The site on enamine deaminase RidA posed a mixed chemical problem: a binder had to cover aromatic and aliphatic side chains, many on helices, while accommodating the positive charges and polar loop backbone around them. Variants of a nanobody were ranked against this site, each compared with the best design so far, called the reference. All structures and binding outcomes here came from computation rather than experiment.

Target sequence: MKILQPPDWAPPRGYANGMMTEMQAGSRLLFVSGQIGWNSQCEFETDDFGLQVAQALRNVVAVLAAGEARPEHIARMTWYVKDKAEYVGAYGAIGEHYRAIIGRHFPAMTAVEVADLVEPRAKVEIEVTAVVPPPR

Starting nanobody and first reference: QVQLQESGGGLVQPGGSLRLSCAASGFTVSKALMSWVRQAPGEGREWVSSILPDGGDIFYADSVKGRFTIARDNVKNTLYLLMDSLKSDDTAVYYCARYELHSFGGDDSWGQGTQVTVSS

Computed backbone of the complex, before any changes:
Amino acid sequence: MKILQPPDWAPPRGYANGMMTEMQAGSRLLFVSGQIGWNSQCEFETDDFGLQVAQALRNVVAVLAAGEARPEHIARMTWYVKDKAEYVGAYGAIGEHYRAIIGRHFPAMTAVEVADLVEPRAKVEIEVTAVVPPPR
Amino acid sequence: QVQLQESGGGLVQPGGSLRLSCAASGFTVSKALMSWVRQAPGEGREWVSSILPDGGDIFYADSVKGRFTIARDNVKNTLYLLMDSLKSDDTAVYYCARYELHSFGGDDSWGQGTQVTVSS
């Protein structure tokens, strides 16, 4: 994947303004439905925002693995958060969780506050699009 | 190079006040997500307060709302934490932190911390 940066723009620190990948014959496009911070039995183990983020990211990785994909195949990631104050307050912990679970792969990202999430206990929902190139 | 240096800590009695300062260099304070984070002995880090870039929102942990005020001085490139009505539970090393707002995996910058001790 190639990072997209306008030449006269300030250099980003630890993020990308855009991401490009070439679609080859045999490339696979994966859509991961929004993942919330519950376990594999659809039960919430915590009300902590940062720990729900960690679980949601692990759920994303699990769904990718079911499609024979890895975190480095993620092209785009969108975060829907219920409370911007909790998101900002957990920002350090989120960074640690992200690096532990996804690694140092920073796709095109968006994070927005929403009025509510459909699941009552959910504090965050993470939606992913990935692209897997064909085997060599 | 990004540098952060906290000052203004000290020993104070319960009910007292302190002002912490965080002098920043290598970046513009008004363009970053700036936070105060504290750590009591033997405990994990606890978020205290944050201020968003360019006159953005200010946030406080519930434990400090109404008692603490975060502010910045763009001329001096300095972040402040005004602490009133201090309690023994506020005893900690206070760190100034800079985060990259547009990335979830960017490297954070931290100062060395300043000790605040609230005891009678």
């Amino acid at each position: 994947m190639k990072i997209l940066q306008p030449p006269d723009w300030a250099p980003p620190r630890g993020y990308a303004n855009g991401m490009m990948t070439e679609m080859q014959a045999g490339s696979r496009l994966l859509f991961v439905s929004g993942q919330i911070g519950w376990n594999s039995q659809c039960e919430f183990e915590t009300d902590d925002f940062g720990l729900q983020v960690a679980q949601a990211l692990r759920n994303v990785v699990a769904v990718l693995a079911a499609g024979e994909a890895r975190p480095e195949h993620i092209a785009r990631m969108t975060w829907y958060v219920k409370d911007k104050a909790e998101y900002v307050g957990a920002y350090g912990a989120i960074g640690e969780h992200y690096r532990a679970i996804i690694g140092r792969h920073f796709p095109a990202m968006t994070a927005v506050e929403v009025a509510d999430l459909v699941e009552p206990r959910a504090k965050v929902e993470i939606e992913v699009t990935a692209v897997v190139p064909p085997p060599r | 190079q990004v540098q952060l240096q906290e000052s203004g800590g000290g020993l104070v009695q319960p009910g007292g006040s302190l002002r912490l300062s965080c002098a920043a260099s290598g970046f513009t304070v008004s363009k970053a997500l700036m936070s105060w984070v504290r750590q009591a002995p033997g405990e994990g880090r606890e978020w205290v307060s944050s201020i968003l870039p360019d006159g953005g929102d200010i946030f406080y942990a519930d434990s400090v709302k109404g008692r603490f005020t975060i502010a910045r001085d763009n001329v001096k490139n300095t972040l402040y934490l005004l602490m009133d009505s201090l309690k023994s539970d506020d005893t900690a090393v206070y760190y100034c932190a800079r985060y990259e707002l547009h990335s979830f995996g960017g490297d954070d910058s931290w100062g060395q911390g300043t000790q605040v001790t609230v005891s009678s």

Numbering is sequential along each chain and follows no antibody scheme.

## Design 1

With L33D/E100R/F104W, the complex was predicted to form far less readily. Asp33 in CDR1 kept little of leucine's packing on target Tyr91. In CDR3, Arg100 lost the backbone hydrogen bond to that tyrosine and set a positive charge beside target Arg13. Trp104 left target Trp79, Tyr87 and Tyr91 while reaching Gly95, Arg99 and Phe106. No single replacement could be blamed, and none was kept.

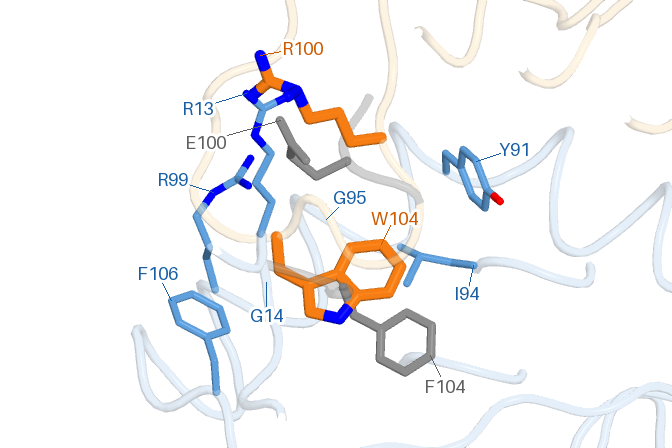
F104W and E100R near target Arg13, Tyr91 and Phe106, with old side chains gray, new ones orange and target residues blue. Only one of the repeated predictions is pictured each time, with dashes for its possible hydrogen bonds; a bond that most other predictions lack is treated as absent in the text.

## Design 2

L101M neither raised nor lowered the predicted affinity. Leu101 in CDR3 only grazed target Tyr91, and methionine added just a faint contact with target Tyr15. Neither side chain appeared to bury much surface, and leucine stayed.

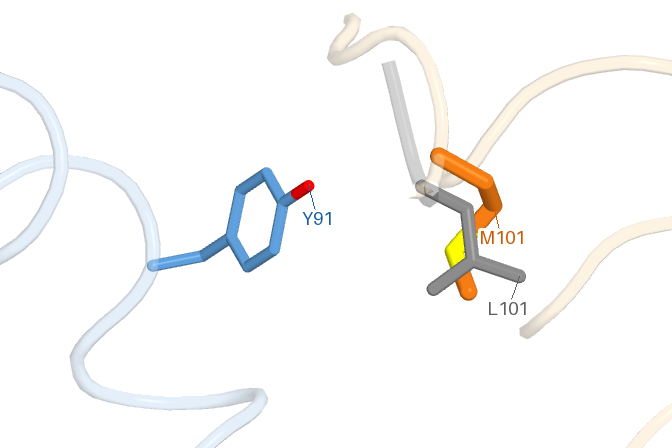
L101M beside target Tyr91.

## Design 3

In mutant G105F, modelled binding was preserved. Gly105 in CDR3 had brushed target Gly14, Arg99, Arg104 and Phe106, whereas the new ring packed against Phe106. There seemed to be room for bulk but little reward for it, so the reference stood.

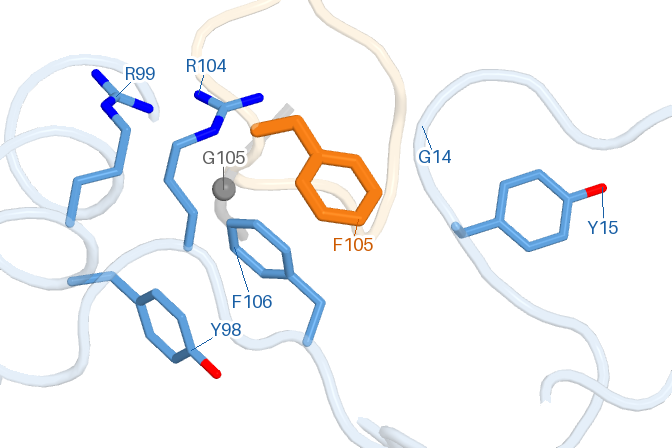
G105F among target Gly14, Arg99, Arg104 and Phe106.

## Design 4

As for F104W/G105E/D107G, computed binding was essentially unaffected. Trp104 lost target Trp79 but kept Tyr87 and Tyr91, and made a backbone hydrogen bond to target Arg99. Glu105 packed against target Gly14 and Phe106 with a backbone bond to Arg104, while Gly107 gave up aspartate's faint contact with that arginine. Binder Ser103 lost its bond to target Gly14. Gains and losses may have cancelled, and nothing was carried forward.

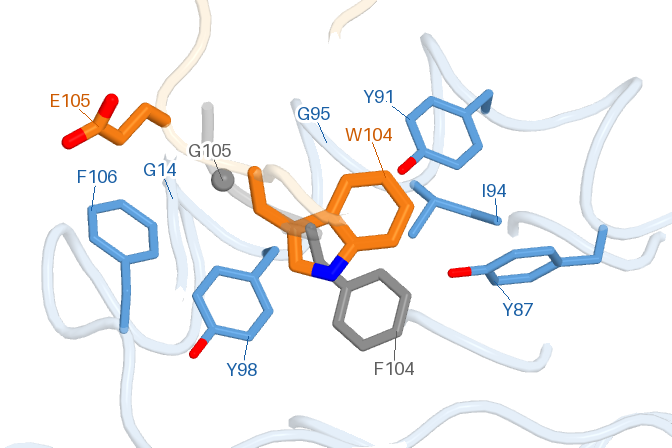
F104W and G105E with target Gly14, Tyr87, Tyr91 and Phe106.

## Design 5

After G105S, the complex was expected to form more readily. Serine turned glycine's glancing contacts into a backbone hydrogen bond to target Arg104 and packing on target Phe106, although binder Ser103 came away from target Tyr15. Being less flexible than glycine, serine may have steadied the loop in a bonding position. This design became the reference.

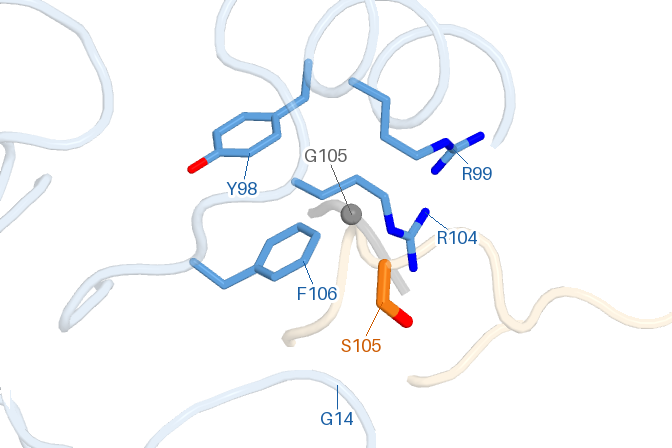
G105S next to target Arg104 and Phe106.

## Design 6

D57Q left the predicted affinity about level with the reference. In CDR2, aspartate's salt bridge to target Lys84 became a hydrogen bond from glutamine. A neutral polar partner apparently served this lysine about as well, and Asp57 was retained.

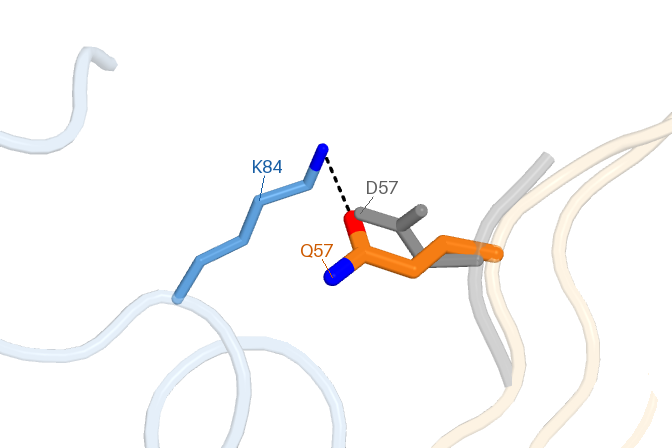
D57Q facing target Lys84.

## Design 7

In mutant F104V, modelled binding was greatly diminished. Binder Phe104 had nestled among target Trp79, Tyr87, Tyr91, Ile94, Gly95, Tyr98 and Met109. Valine no longer reached Tyr91, Ile94 or Gly95 and lost the backbone bond to target Arg99. Backbone bonds from binder Glu100 and Ser103 to target Tyr91 also went. Valine probably underfilled this hydrophobic pocket and loosened the loop, so phenylalanine stayed.

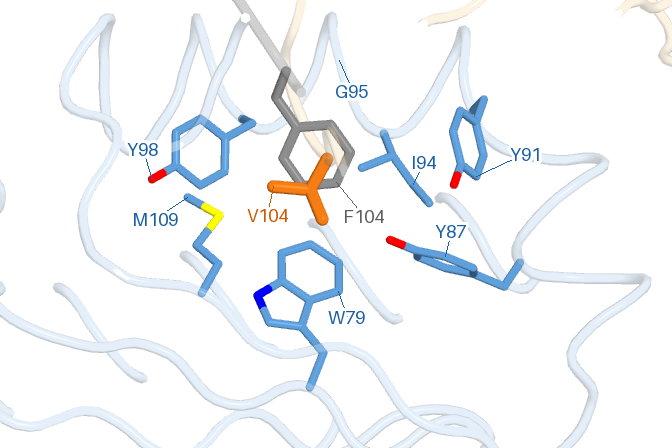
F104V amid target Trp79, Tyr87, Tyr91, Ile94, Tyr98 and Met109.

## Design 8

Under S103T/F104N/G106P, computed binding suffered badly, and the nanobody shifted on the target. Thr103 lay against target Trp79, without serine's hydrogen bonds to the Arg13 and Gly14 backbone. Polar Asn104 left the hydrophobic pocket. Pro106 met target Arg104 and Phe106, while binder Ser105 lost both. Losing the buried ring was a plausible cause, though not an isolated one, and the reference was unchanged.

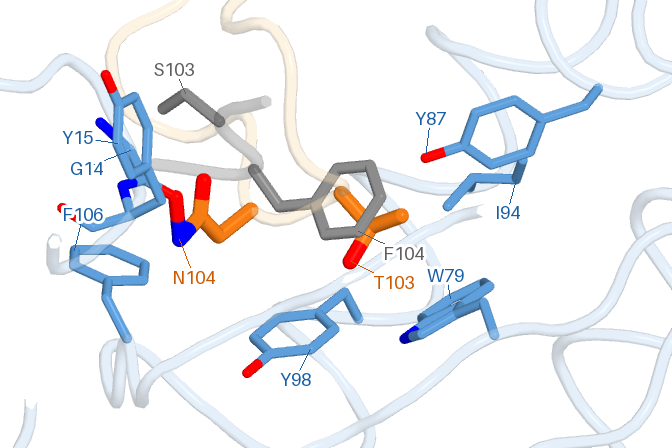
F104N and S103T with target Gly14, Trp79 and Phe106.

## Design 9

With L52W, the complex was predicted to form much less readily. Leu52 in CDR2 had rested on target Val88, and tryptophan kept that contact while adding target Lys84. The contacts did not explain the drop, though the bulky ring may have fitted poorly. Leucine remained.

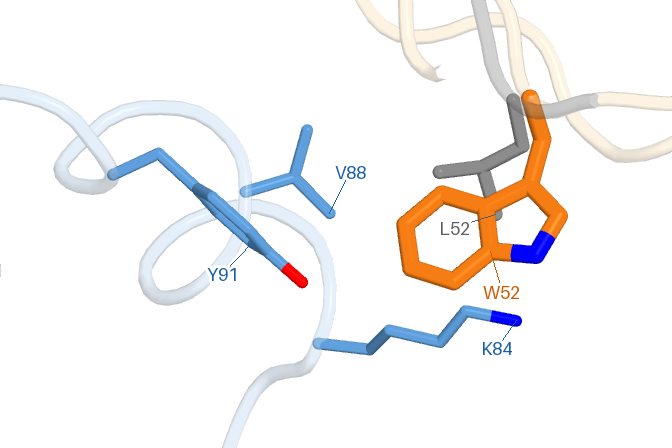
L52W near target Lys84, Val88 and Tyr91.

## Design 10

S103I lowered the predicted affinity. Isoleucine packed against target Tyr91 and Ile94 but lost serine's hydrogen bonds, including those to the backbone of target Arg13 and Gly14. Binder Leu33 and Leu52 also left target Val88, and binder Phe104 left target Tyr91. The new packing apparently did not repay these losses, so serine stayed.

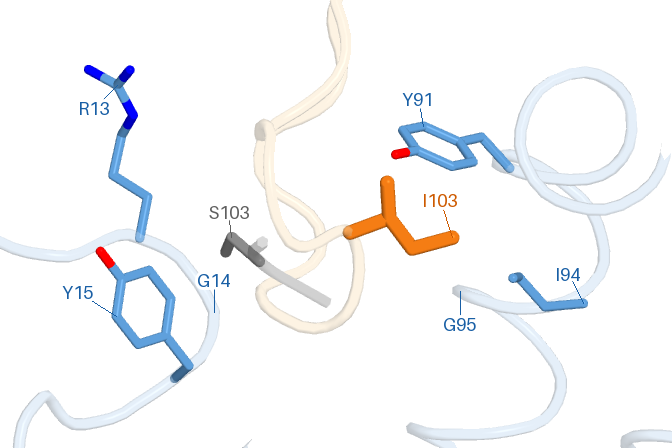
S103I with target Arg13, Gly14, Tyr91 and Ile94.

## Design 11

In mutant F27N/T28P/E100N, modelled binding was enhanced. In CDR1, Asn27 just reached target Arg13, which phenylalanine had not, and position 28 made no lasting contact before or after. Asn100 gave up glutamate's salt bridge to Arg13 but kept its packing there and the backbone bond to target Tyr91. Binder Leu101 settled onto that tyrosine, while Leu52 left target Val88. The salt bridge thus seemed dispensable, but the gain could not be assigned to one replacement. All three entered the reference.

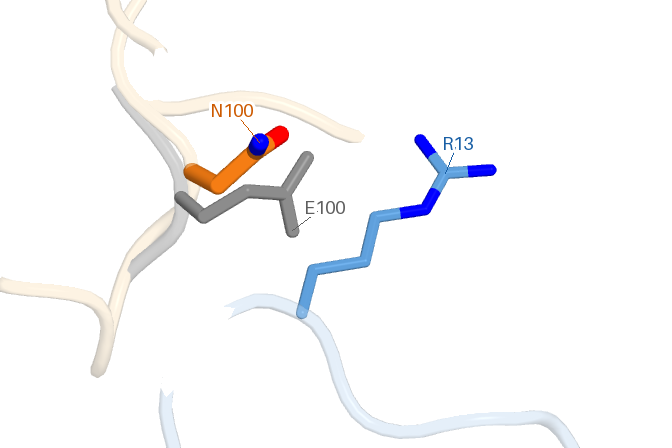
E100N beside target Arg13.

## Design 12

As for N27K/Y99V/S103K, computed binding suffered severely. No reliable bound arrangement emerged, so new contacts could not be read. Valine removed a CDR3 ring that had covered target Tyr91 and Gly92, and both lysines put positive charge at positions formerly near target Arg13 or Gly14. Any of these could have hurt, and none was kept.

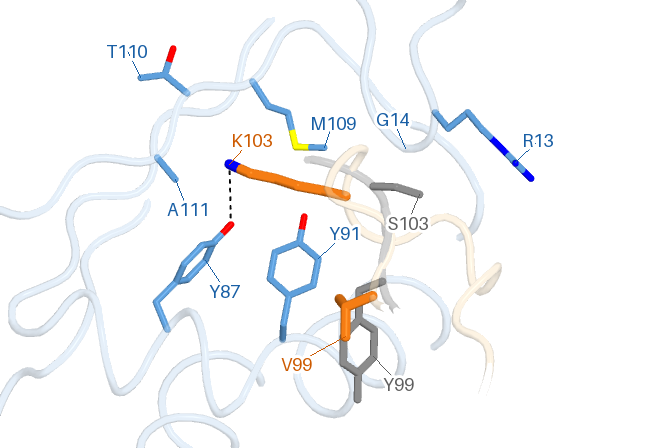
S103K and Y99V with target Arg13, Gly14, Tyr87 and Tyr91.

## Design 13

After D108E, the complex was expected to form more readily. Asp108 in CDR3 had no persistent target contact, whereas the longer glutamate lightly touched target Arg99. Binder Asn27 gained a hydrogen bond to target Arg13, binder Phe104 packed against target Tyr87, and binder Arg98 no longer sat close to the like charge of Arg13. Charge attraction and these indirect adjustments may both have helped. This design became the reference.

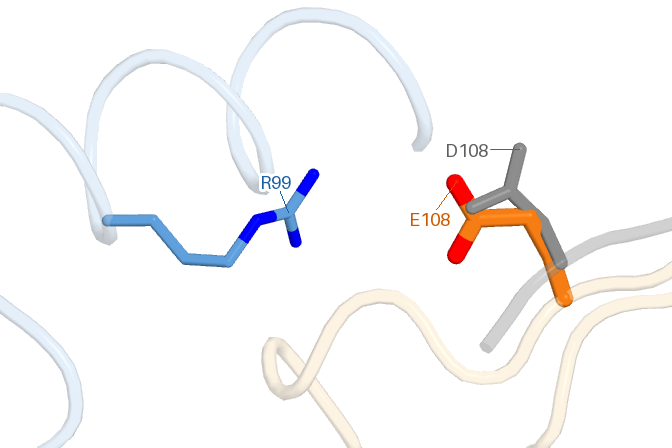
D108E near target Arg99.

## Design 14

E108Q sharply lowered the predicted affinity. Glutamine, similar in size but neutral, grazed target Gly92 instead of Arg99. Binder Phe104 and Ser105 lost their backbone bonds to target Arg99 and Arg104, respectively. The negative charge therefore seemed to help position CDR3 despite making little direct contact, and Glu108 stayed.

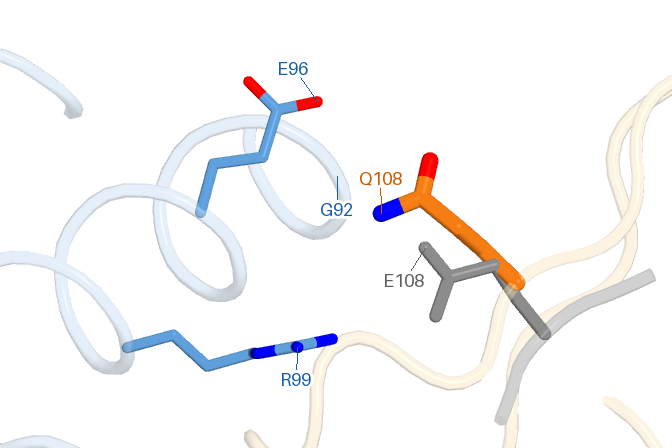
E108Q with target Gly92, Glu96 and Arg99.

## Design 15

In mutant F59S, modelled binding was diminished. Phe59 in CDR2 had spanned target Lys84, Ala85 and Val88, while serine reached only Ala85. Binder Leu52 regained Val88, but binder Arg98 again approached the like charge of target Arg13. The broad ring probably covered this helix better, and it was retained.

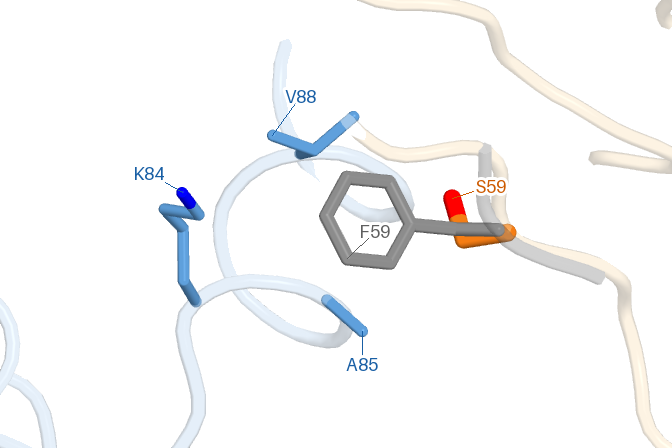
F59S against target Lys84, Ala85 and Val88.

## Design 16

Under S103V, computed binding suffered greatly. Valine packed on target Gly14 and Tyr15 and kept the backbone bond to target Tyr91, but had no hydroxyl to bond with the Gly14 backbone. A branched nonpolar group likely suited this polar spot poorly, and the reference stood.

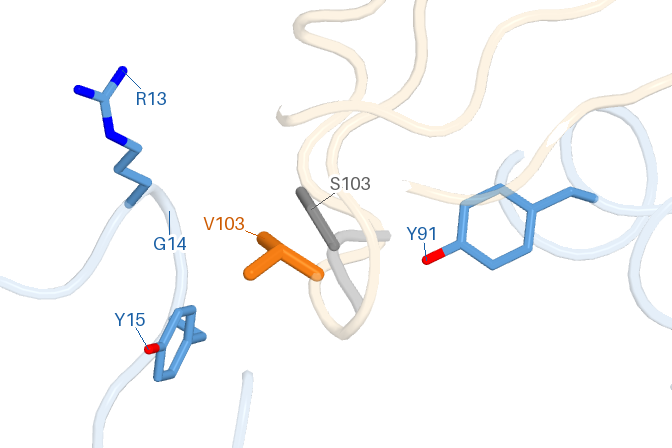
S103V beside target Gly14, Tyr15 and Tyr91.

## Design 17

With L33R/Y99F/S105F, the complex was predicted to form far less readily. Arg33 kept target Tyr91 but lost Val88. Phe99 packed as tyrosine had, and Phe105 added target Arg13 to serine's contacts. Hydrogen bonds from binder Asn27, Asn100 and Ser103 to target Arg13, Tyr91 and Gly14, respectively, disappeared. Charge on a hydrophobic patch made Arg33 a suspect, but its effect was not isolated. None was adopted.

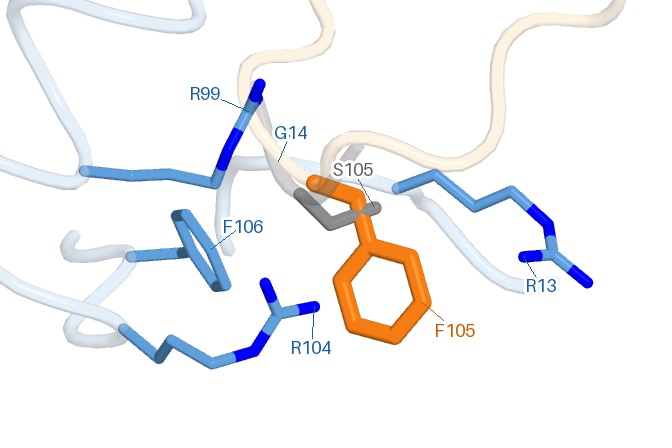
S105F near target Arg13, Arg104 and Phe106.

## The overall best and what the target favored

Design 13 ranked best, carrying F27N/T28P/E100N/G105S/D108E. Its predicted binding was far better than that of the start, and its interface was modelled with confidence.

Final sequence: QVQLQESGGGLVQPGGSLRLSCAASGNPVSKALMSWVRQAPGEGREWVSSILPDGGDIFYADSVKGRFTIARDNVKNTLYLLMDSLKSDDTAVYYCARYNLHSFSGDESWGQGTQVTVSS

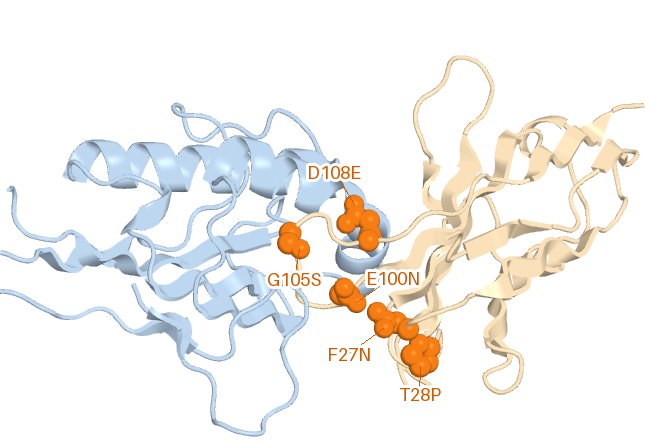
The whole final complex, with the target pale blue, the binder pale orange and side chains that differ from the start as orange spheres.

The predictions favored an aromatic anchor at binder position 104, in the pocket lined by target Trp79, Tyr87, Tyr91, Ile94, Tyr98 and Met109. Phenylalanine filled it, and tryptophan was tolerated in one combination. Small polar residues were preferred on either side: Ser103 bonded to the backbone of target Gly14, and Ser105 made a backbone bond to target Arg104. Binder position 108 favored an acid near target Arg99, glutamate more than aspartate.

Along the target's helical face, the best model placed binder Phe59, Leu33 and Tyr99 over Val88, Tyr91 and their neighbors, with either aspartate or glutamine acceptable at 57 opposite target Lys84. Neutral binder Asn27 and Asn100 met target Arg13, though their benefit was seen only together with Pro28.

The predictions argued against shrinking the rings at binder positions 59 and 104, branched hydrophobic residues at 103, tryptophan at 52 and neutralizing 108. Charge at 33 and added positive charge near target Arg13 also looked unfavorable, on the weaker evidence of combined replacements.